Researcher: This site on the KTSC domain-containing protein from Marinobacter mixes oily side chains, which favor burial, with backbone groups and charges that need polar partners once water is displaced. How can a nanobody satisfy both?

The target is: MKEHEIRARREENRVDSVKIVRSPSNAHEWVILFKDIEGKTFFLISDDDHVCSYPNLDATVEALDALGFARAEVLF

The starting nanobody is: QVQLVESGGGLVQAGGSLRLSCAASGLTISDYNMGWFRQAPGKEREFVAAIYWGGEIMYADSVKGRFTISRDNSKNTQYLQMNSLKPEDTAVYYCAAEDEDGALYPEDVDYWGQGTQVTVSS

Structure prediction before any mutation:
């Protein structure tokens, strides 16, 4: 899900949870998973439909803060 | 009964290309997280690429820019276009499917294909 789509869902209170997890393609990087109120899971993606990954938790948290999220669960 | 059947593997020279197919039956690929893993002898099975149920795409760093994952929902088939192949791409390639609630970690995969051998000669 792209940034503008997730902002719209957040503003409508349609995002149930946010998780920060290790990337399955690189365990040293992090990816962001959203779950909507219907229980569907989706990734944050860039404009080319690729999953966004981050080199550390600081960068990941900054991205979530920029999207307006106040909390997330980190799974090691 | 769910089946994932890979095809398109073979022997190719370095710099060459192959297109892998994974035809699914017993599940609808658009409802699943779909991916490709590979395993070389003596190594653990490693993530190559995924196309998630929502259309999200992920690649291993070692294949970015060379491999392209895609799917054709009307044929219930996913594809891996492999360009600029290197000897280190030599492996058995596996199709994977997971129920849409996950990230496609190998321990969470619900269905695996039989594998197709890709051999890249120098």

Modeller: Every structure and outcome here is computed, with nothing measured. Numbering runs sequentially along each chain, without an antibody scheme. The starting binder meets the target's strands and loops through CDR2, CDR3 and some framework. It is our template until a better design replaces it.

Researcher: With Y52L and Y105S, is binding tightened or loosened?

Modeller: Greatly loosened, by the look of the prediction. In the template, Tyr52 in CDR2 rests against the target's Phe43 and Val51, while Tyr105 in CDR3 covers target Pro24 and hydrogen-bonds to the backbone of Arg22. The variant has no reliable pose. Losing two aromatic rings may remove too much packing, but the swaps cannot be judged separately.

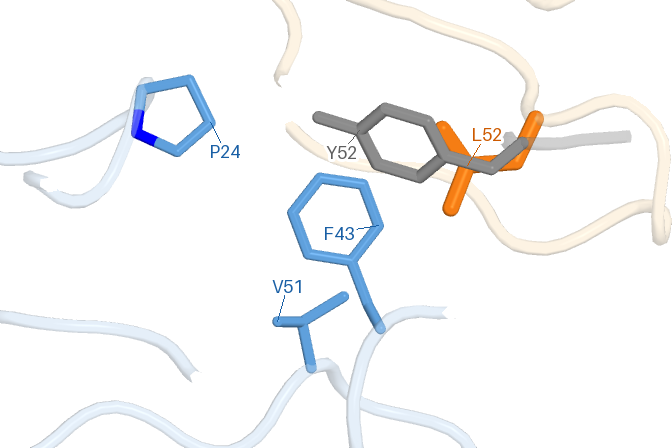
Y52L beside target Pro24, Phe43 and Val51, with the old side chain gray, the new one orange and target residues blue. Throughout, dashed lines are the polar contacts of just the one model drawn; the text counts only contacts that most of the models share.

Researcher: Is the design with Y52V and Y59V predicted to be the better binder?

Modeller: No, predicted far worse. Tyr59, also in CDR2, normally lies against target His50. Valine is much shorter than tyrosine and may fail to reach at either position, though no dependable pose shows this.

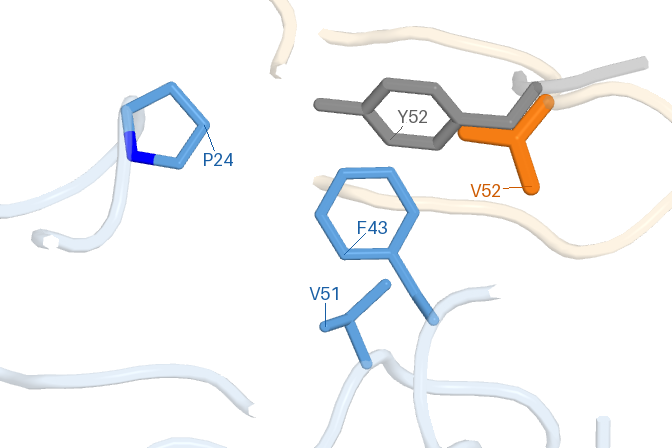
Y52V with target Pro24, Phe43 and Val51.

Researcher: My colleague thinks Y52R with Y59P binds more poorly than the template. Is that true?

Modeller: Yes, far more poorly in the prediction, with no trustworthy placement. Arginine would bring charge to the target's nonpolar Phe43 and Val51, while proline removes the ring beside target His50 and restricts the backbone. Either could be costly.

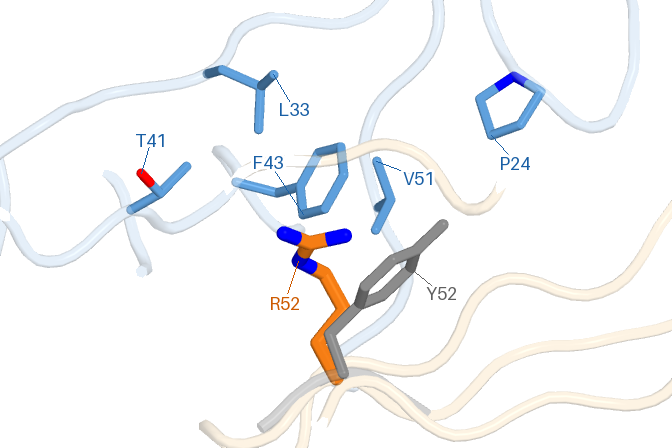
Y52R laid onto the template's pose, near target Phe43 and Val51.

Researcher: Do Y52V and E56W together tighten or loosen binding?

Modeller: They are predicted to loosen it greatly. Glu56 in CDR2 hydrogen-bonds to the backbone of target Phe43 and sits against that residue and Ile45. Tryptophan may crowd this spot, but the pose is unresolved, and Y52V also removes a contacting ring.

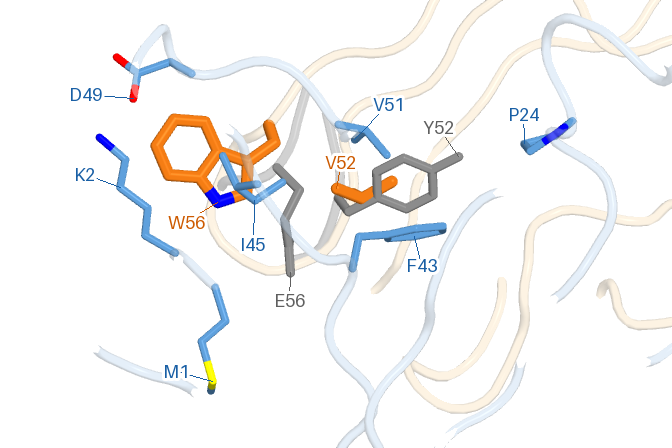
E56W and Y52V near target Phe43, Ile45 and Val51.

Researcher: Does E56D with Y105E make a better binder?

Modeller: No, it is predicted far worse and cannot be placed reliably. Aspartate keeps the charge but may fall short of the target's Phe43 backbone, and glutamate offers no ring to cover target Pro24.

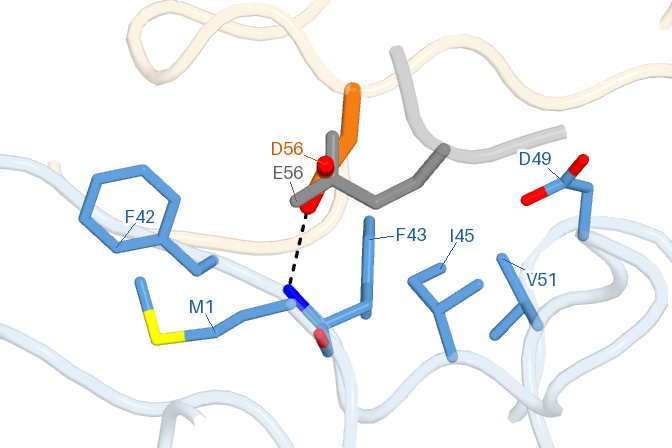
E56D near target Phe43, Ile45 and Asp49.

Researcher: Is E56Q alone weaker than the template, as my colleague suspects?

Modeller: Yes, it is computed to be far weaker, with no convincing pose. Glutamine is about the size of glutamate, so the template may depend on the carboxylate's charge or hydrogen-bonding pattern near target Phe43.

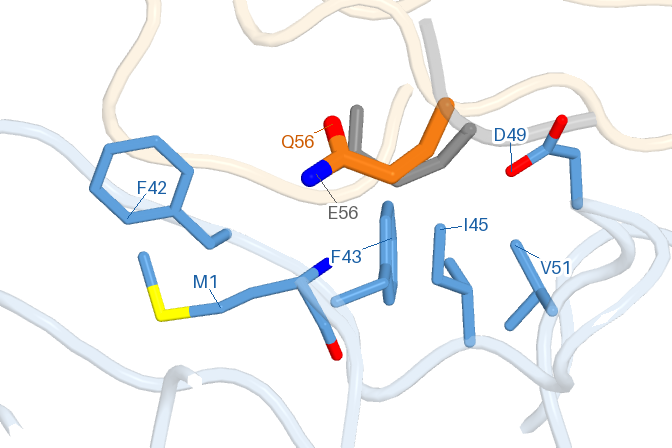
E56Q beside target Phe43 and Ile45.

Researcher: With W53N and I57Q, both in CDR2, is binding tighter or looser?

Modeller: Much looser, as modelled. Like Trp53, Asn53 contacts target Lys40 and bonds to the Thr41 backbone, and it adds a bond to the target's Gly39 backbone. However, Ile57 pairs its backbone with those of target Asp49 and Val51 and leans on His50, whereas Gln57 only grazes Val51. Elsewhere, binder Tyr59 leaves target His50, and binder Asp101 gains a salt bridge to target Lys19. The new contacts apparently fail to repay the losses.

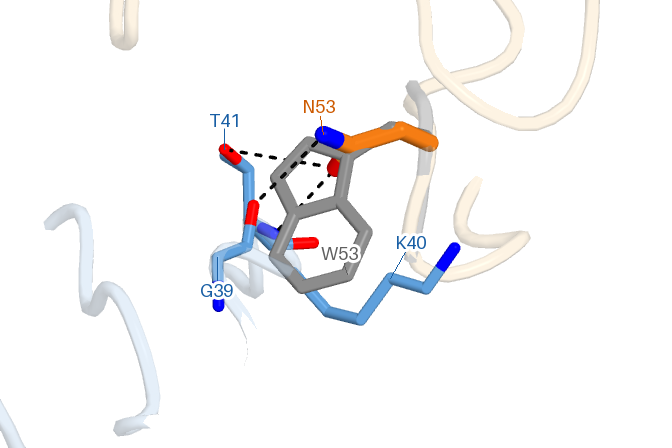
W53N with target Gly39, Lys40 and Thr41, the old binder laid onto the new pose.

Researcher: Is E56L predicted to bind better?

Modeller: No, far worse, and the prediction settles on no firm pose. Leucine might seem suited to target Phe43 and Ile45, but it takes up room without supplying glutamate's hydrogen bond, which may be a poor trade.

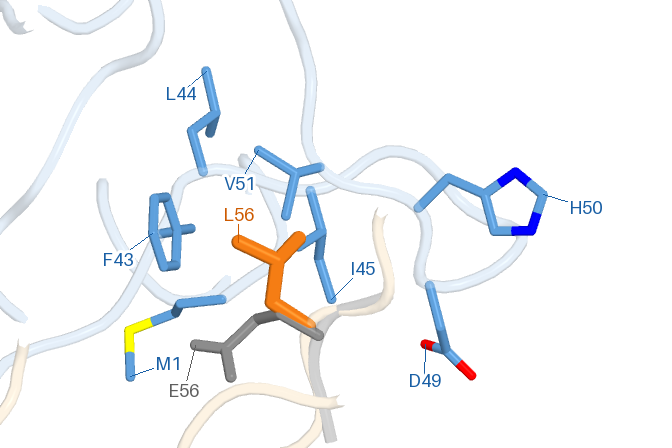
E56L laid onto the template's pose, near target Phe43, Ile45 and Val51.

Researcher: My colleague expects E56A with A103P to bind more poorly. What is your opinion?

Modeller: It is predicted to bind more strongly, and becomes the template. Ala56 gives up the hydrogen bond and only brushes target Phe43, Ile45, Asp49 and Val51. Pro103 in CDR3 sits against target Pro24 and Phe43, as alanine did. Proline may stiffen the loop, and Ala56 may be small enough to avoid the costs of larger replacements, but neither swap can be credited alone.

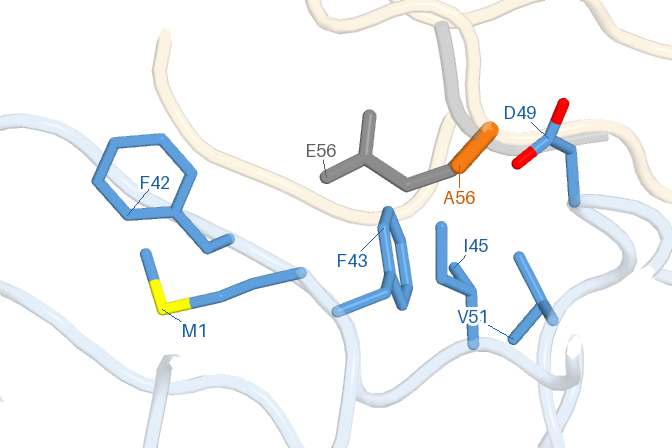
E56A among target Phe43, Ile45, Asp49 and Val51.

Researcher: Does I57L tighten or loosen binding?

Modeller: It tightens it, going by the prediction, and is carried forward. Leu57 keeps the backbone bonds to target Asp49 and Val51 and the contact with His50, and now also nestles against Asp49. Moving the side chain's branch outward may improve the fit.

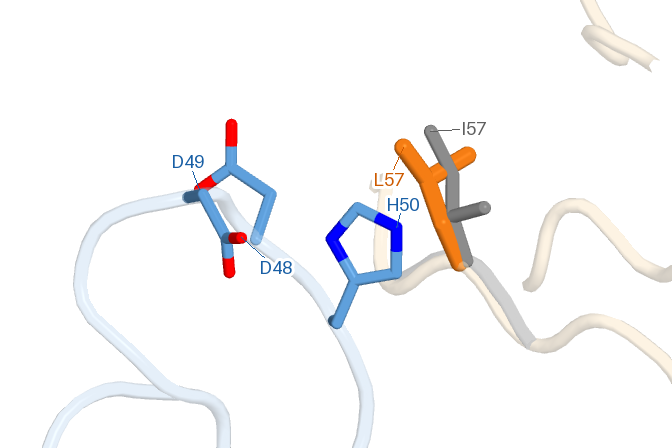
I57L beside target Asp48, Asp49 and His50.

Researcher: Is the design with G54S and M58L, both in CDR2, the better binder?

Modeller: Yes, predicted better, so both swaps join the template. Gly54 has no steady contact, while Ser54 lightly touches target Phe42. Leu58 fills methionine's place against target Pro24, Ser25 and Val51. Binder Trp53 gains contact with target Phe42, and binder Leu57 loses its packing against target Asp49. The extra aromatic contact or leucine's lower flexibility could help, but the effects are entangled.

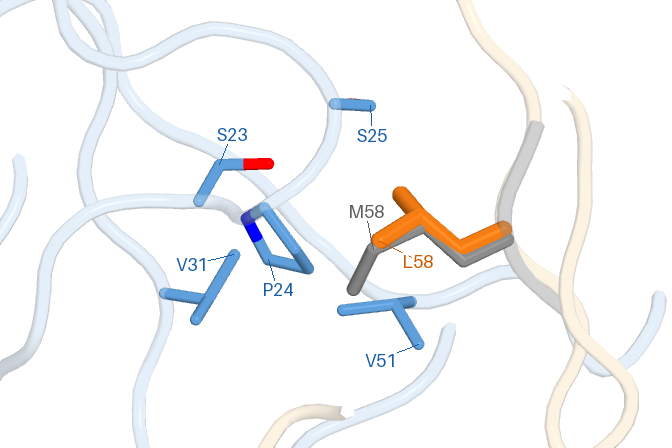
M58L with target Pro24, Ser25 and Val51.

Researcher: Is it true, as my colleague thinks, that W53Y with Y105N binds more poorly?

Modeller: Yes, it is predicted worse. Tyr53 keeps the bond to the target's Thr41 backbone but lies against Thr41 instead of Lys40 and Phe42. Asn105 loses the bond to target Arg22 and scarcely reaches Pro24. Binder Pro103 picks up target Val21, seemingly too little to offset the reduced aromatic coverage.

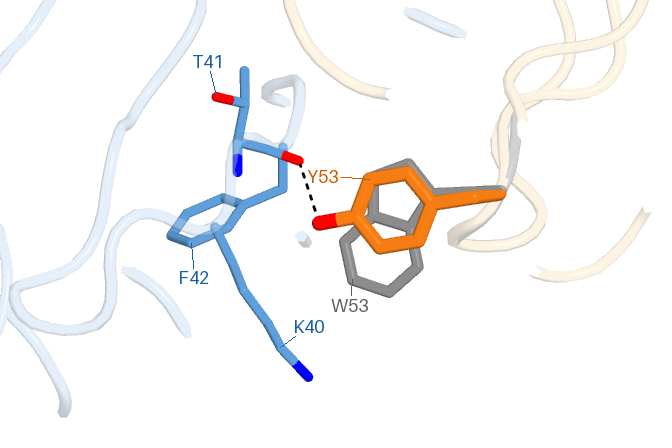
W53Y beside target Lys40, Thr41 and Phe42.

Researcher: With L57Q, is binding tightened or loosened?

Modeller: Loosened, according to the model. Gln57 retains the backbone bonds to target Asp49 and Val51 and still meets His50, so the contacts do not explain the drop.

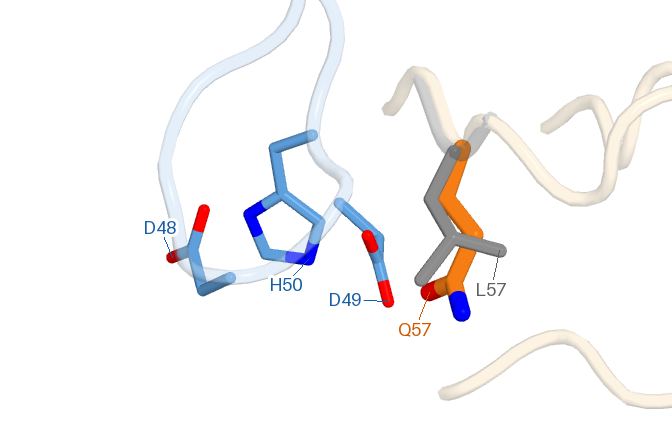
L57Q with target Asp48, Asp49 and His50.

Researcher: Is P103D predicted to improve on the template?

Modeller: No, predicted far worse. In this template, Pro103 fits against target Pro24, Leu33 and Phe43. Asp103 merely skims target Val21, Pro24 and Phe43, and binder Tyr52 loses target Val51. This oily patch probably cannot compensate a carboxylate for shedding water.

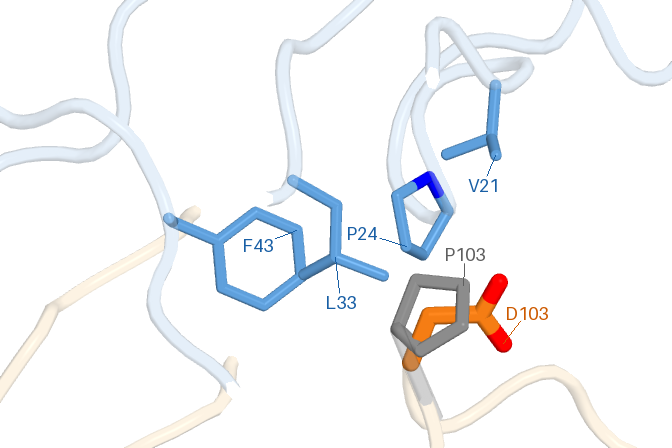
P103D among target Val21, Pro24, Leu33 and Phe43.

Researcher: My colleague believes L58P weakens binding. Do you agree?

Modeller: Yes, predicted binding is far weaker, with no credible pose. Proline probably cannot span target Pro24, Ser25 and Val51 as leucine does, and it may distort the backbone pairing of the binder's neighboring Leu57.

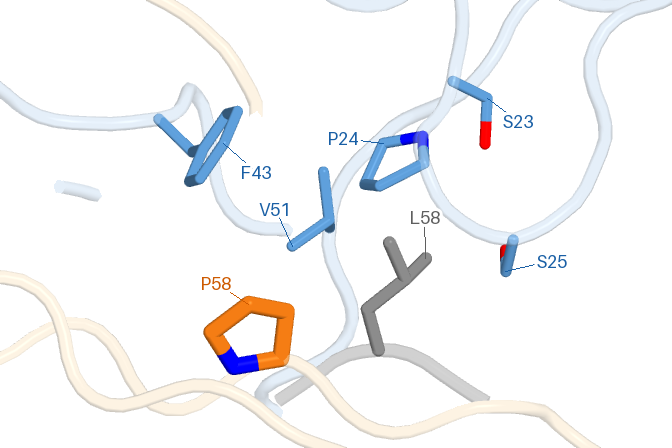
L58P near target Pro24, Ser25 and Val51.

Researcher: Do L58I and Y105G tighten or loosen binding?

Modeller: They loosen it sharply in the prediction, leaving the pose uncertain. Both original residues touch target Pro24. Isoleucine branches closer to the backbone, while glycine removes the ring and its bond to target Arg22. Either swap could be responsible.

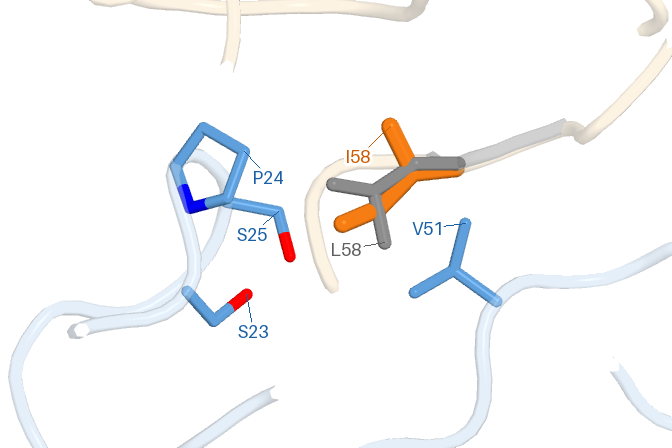
L58I with target Ser23, Pro24, Ser25 and Val51.

Researcher: Which design is best overall?

Modeller: The one carrying G54S, E56A, I57L, M58L and A103P. It is predicted to bind far better than the start, with a confidently modelled interface.

Its sequence is: QVQLVESGGGLVQAGGSLRLSCAASGLTISDYNMGWFRQAPGKEREFVAAIYWSGALLYADSVKGRFTISRDNSKNTQYLQMNSLKPEDTAVYYCAAEDEDGPLYPEDVDYWGQGTQVTVSS

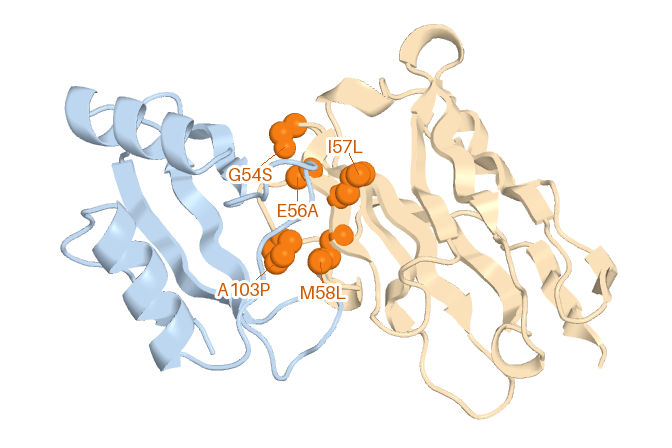
The final complex, with the target pale blue, the binder pale orange and side chains that differ from the start as orange spheres.

Researcher: So what does this target want from a binder?

Modeller: The predictions favor nonpolar cover for the target's Pro24, Phe43 and Val51, shared among the binder's Phe47, Tyr52, Leu58, Pro103 and Tyr105. Hydrogen bonds go to the target's backbone: from binder Trp53 to Thr41, from binder Tyr105 to Arg22, and from the main chain of binder Leu57 to Asp49 and Val51.

On the binder, they favor leucine at 57, Leu58 alongside Ser54, and a small Ala56 alongside Pro103. They also favor keeping the aromatics at 52, 53, 59 and 105, although that evidence comes entirely from paired swaps. They disfavor aspartate at 103, proline at 58, glutamine at 57, and glutamine or leucine at 56.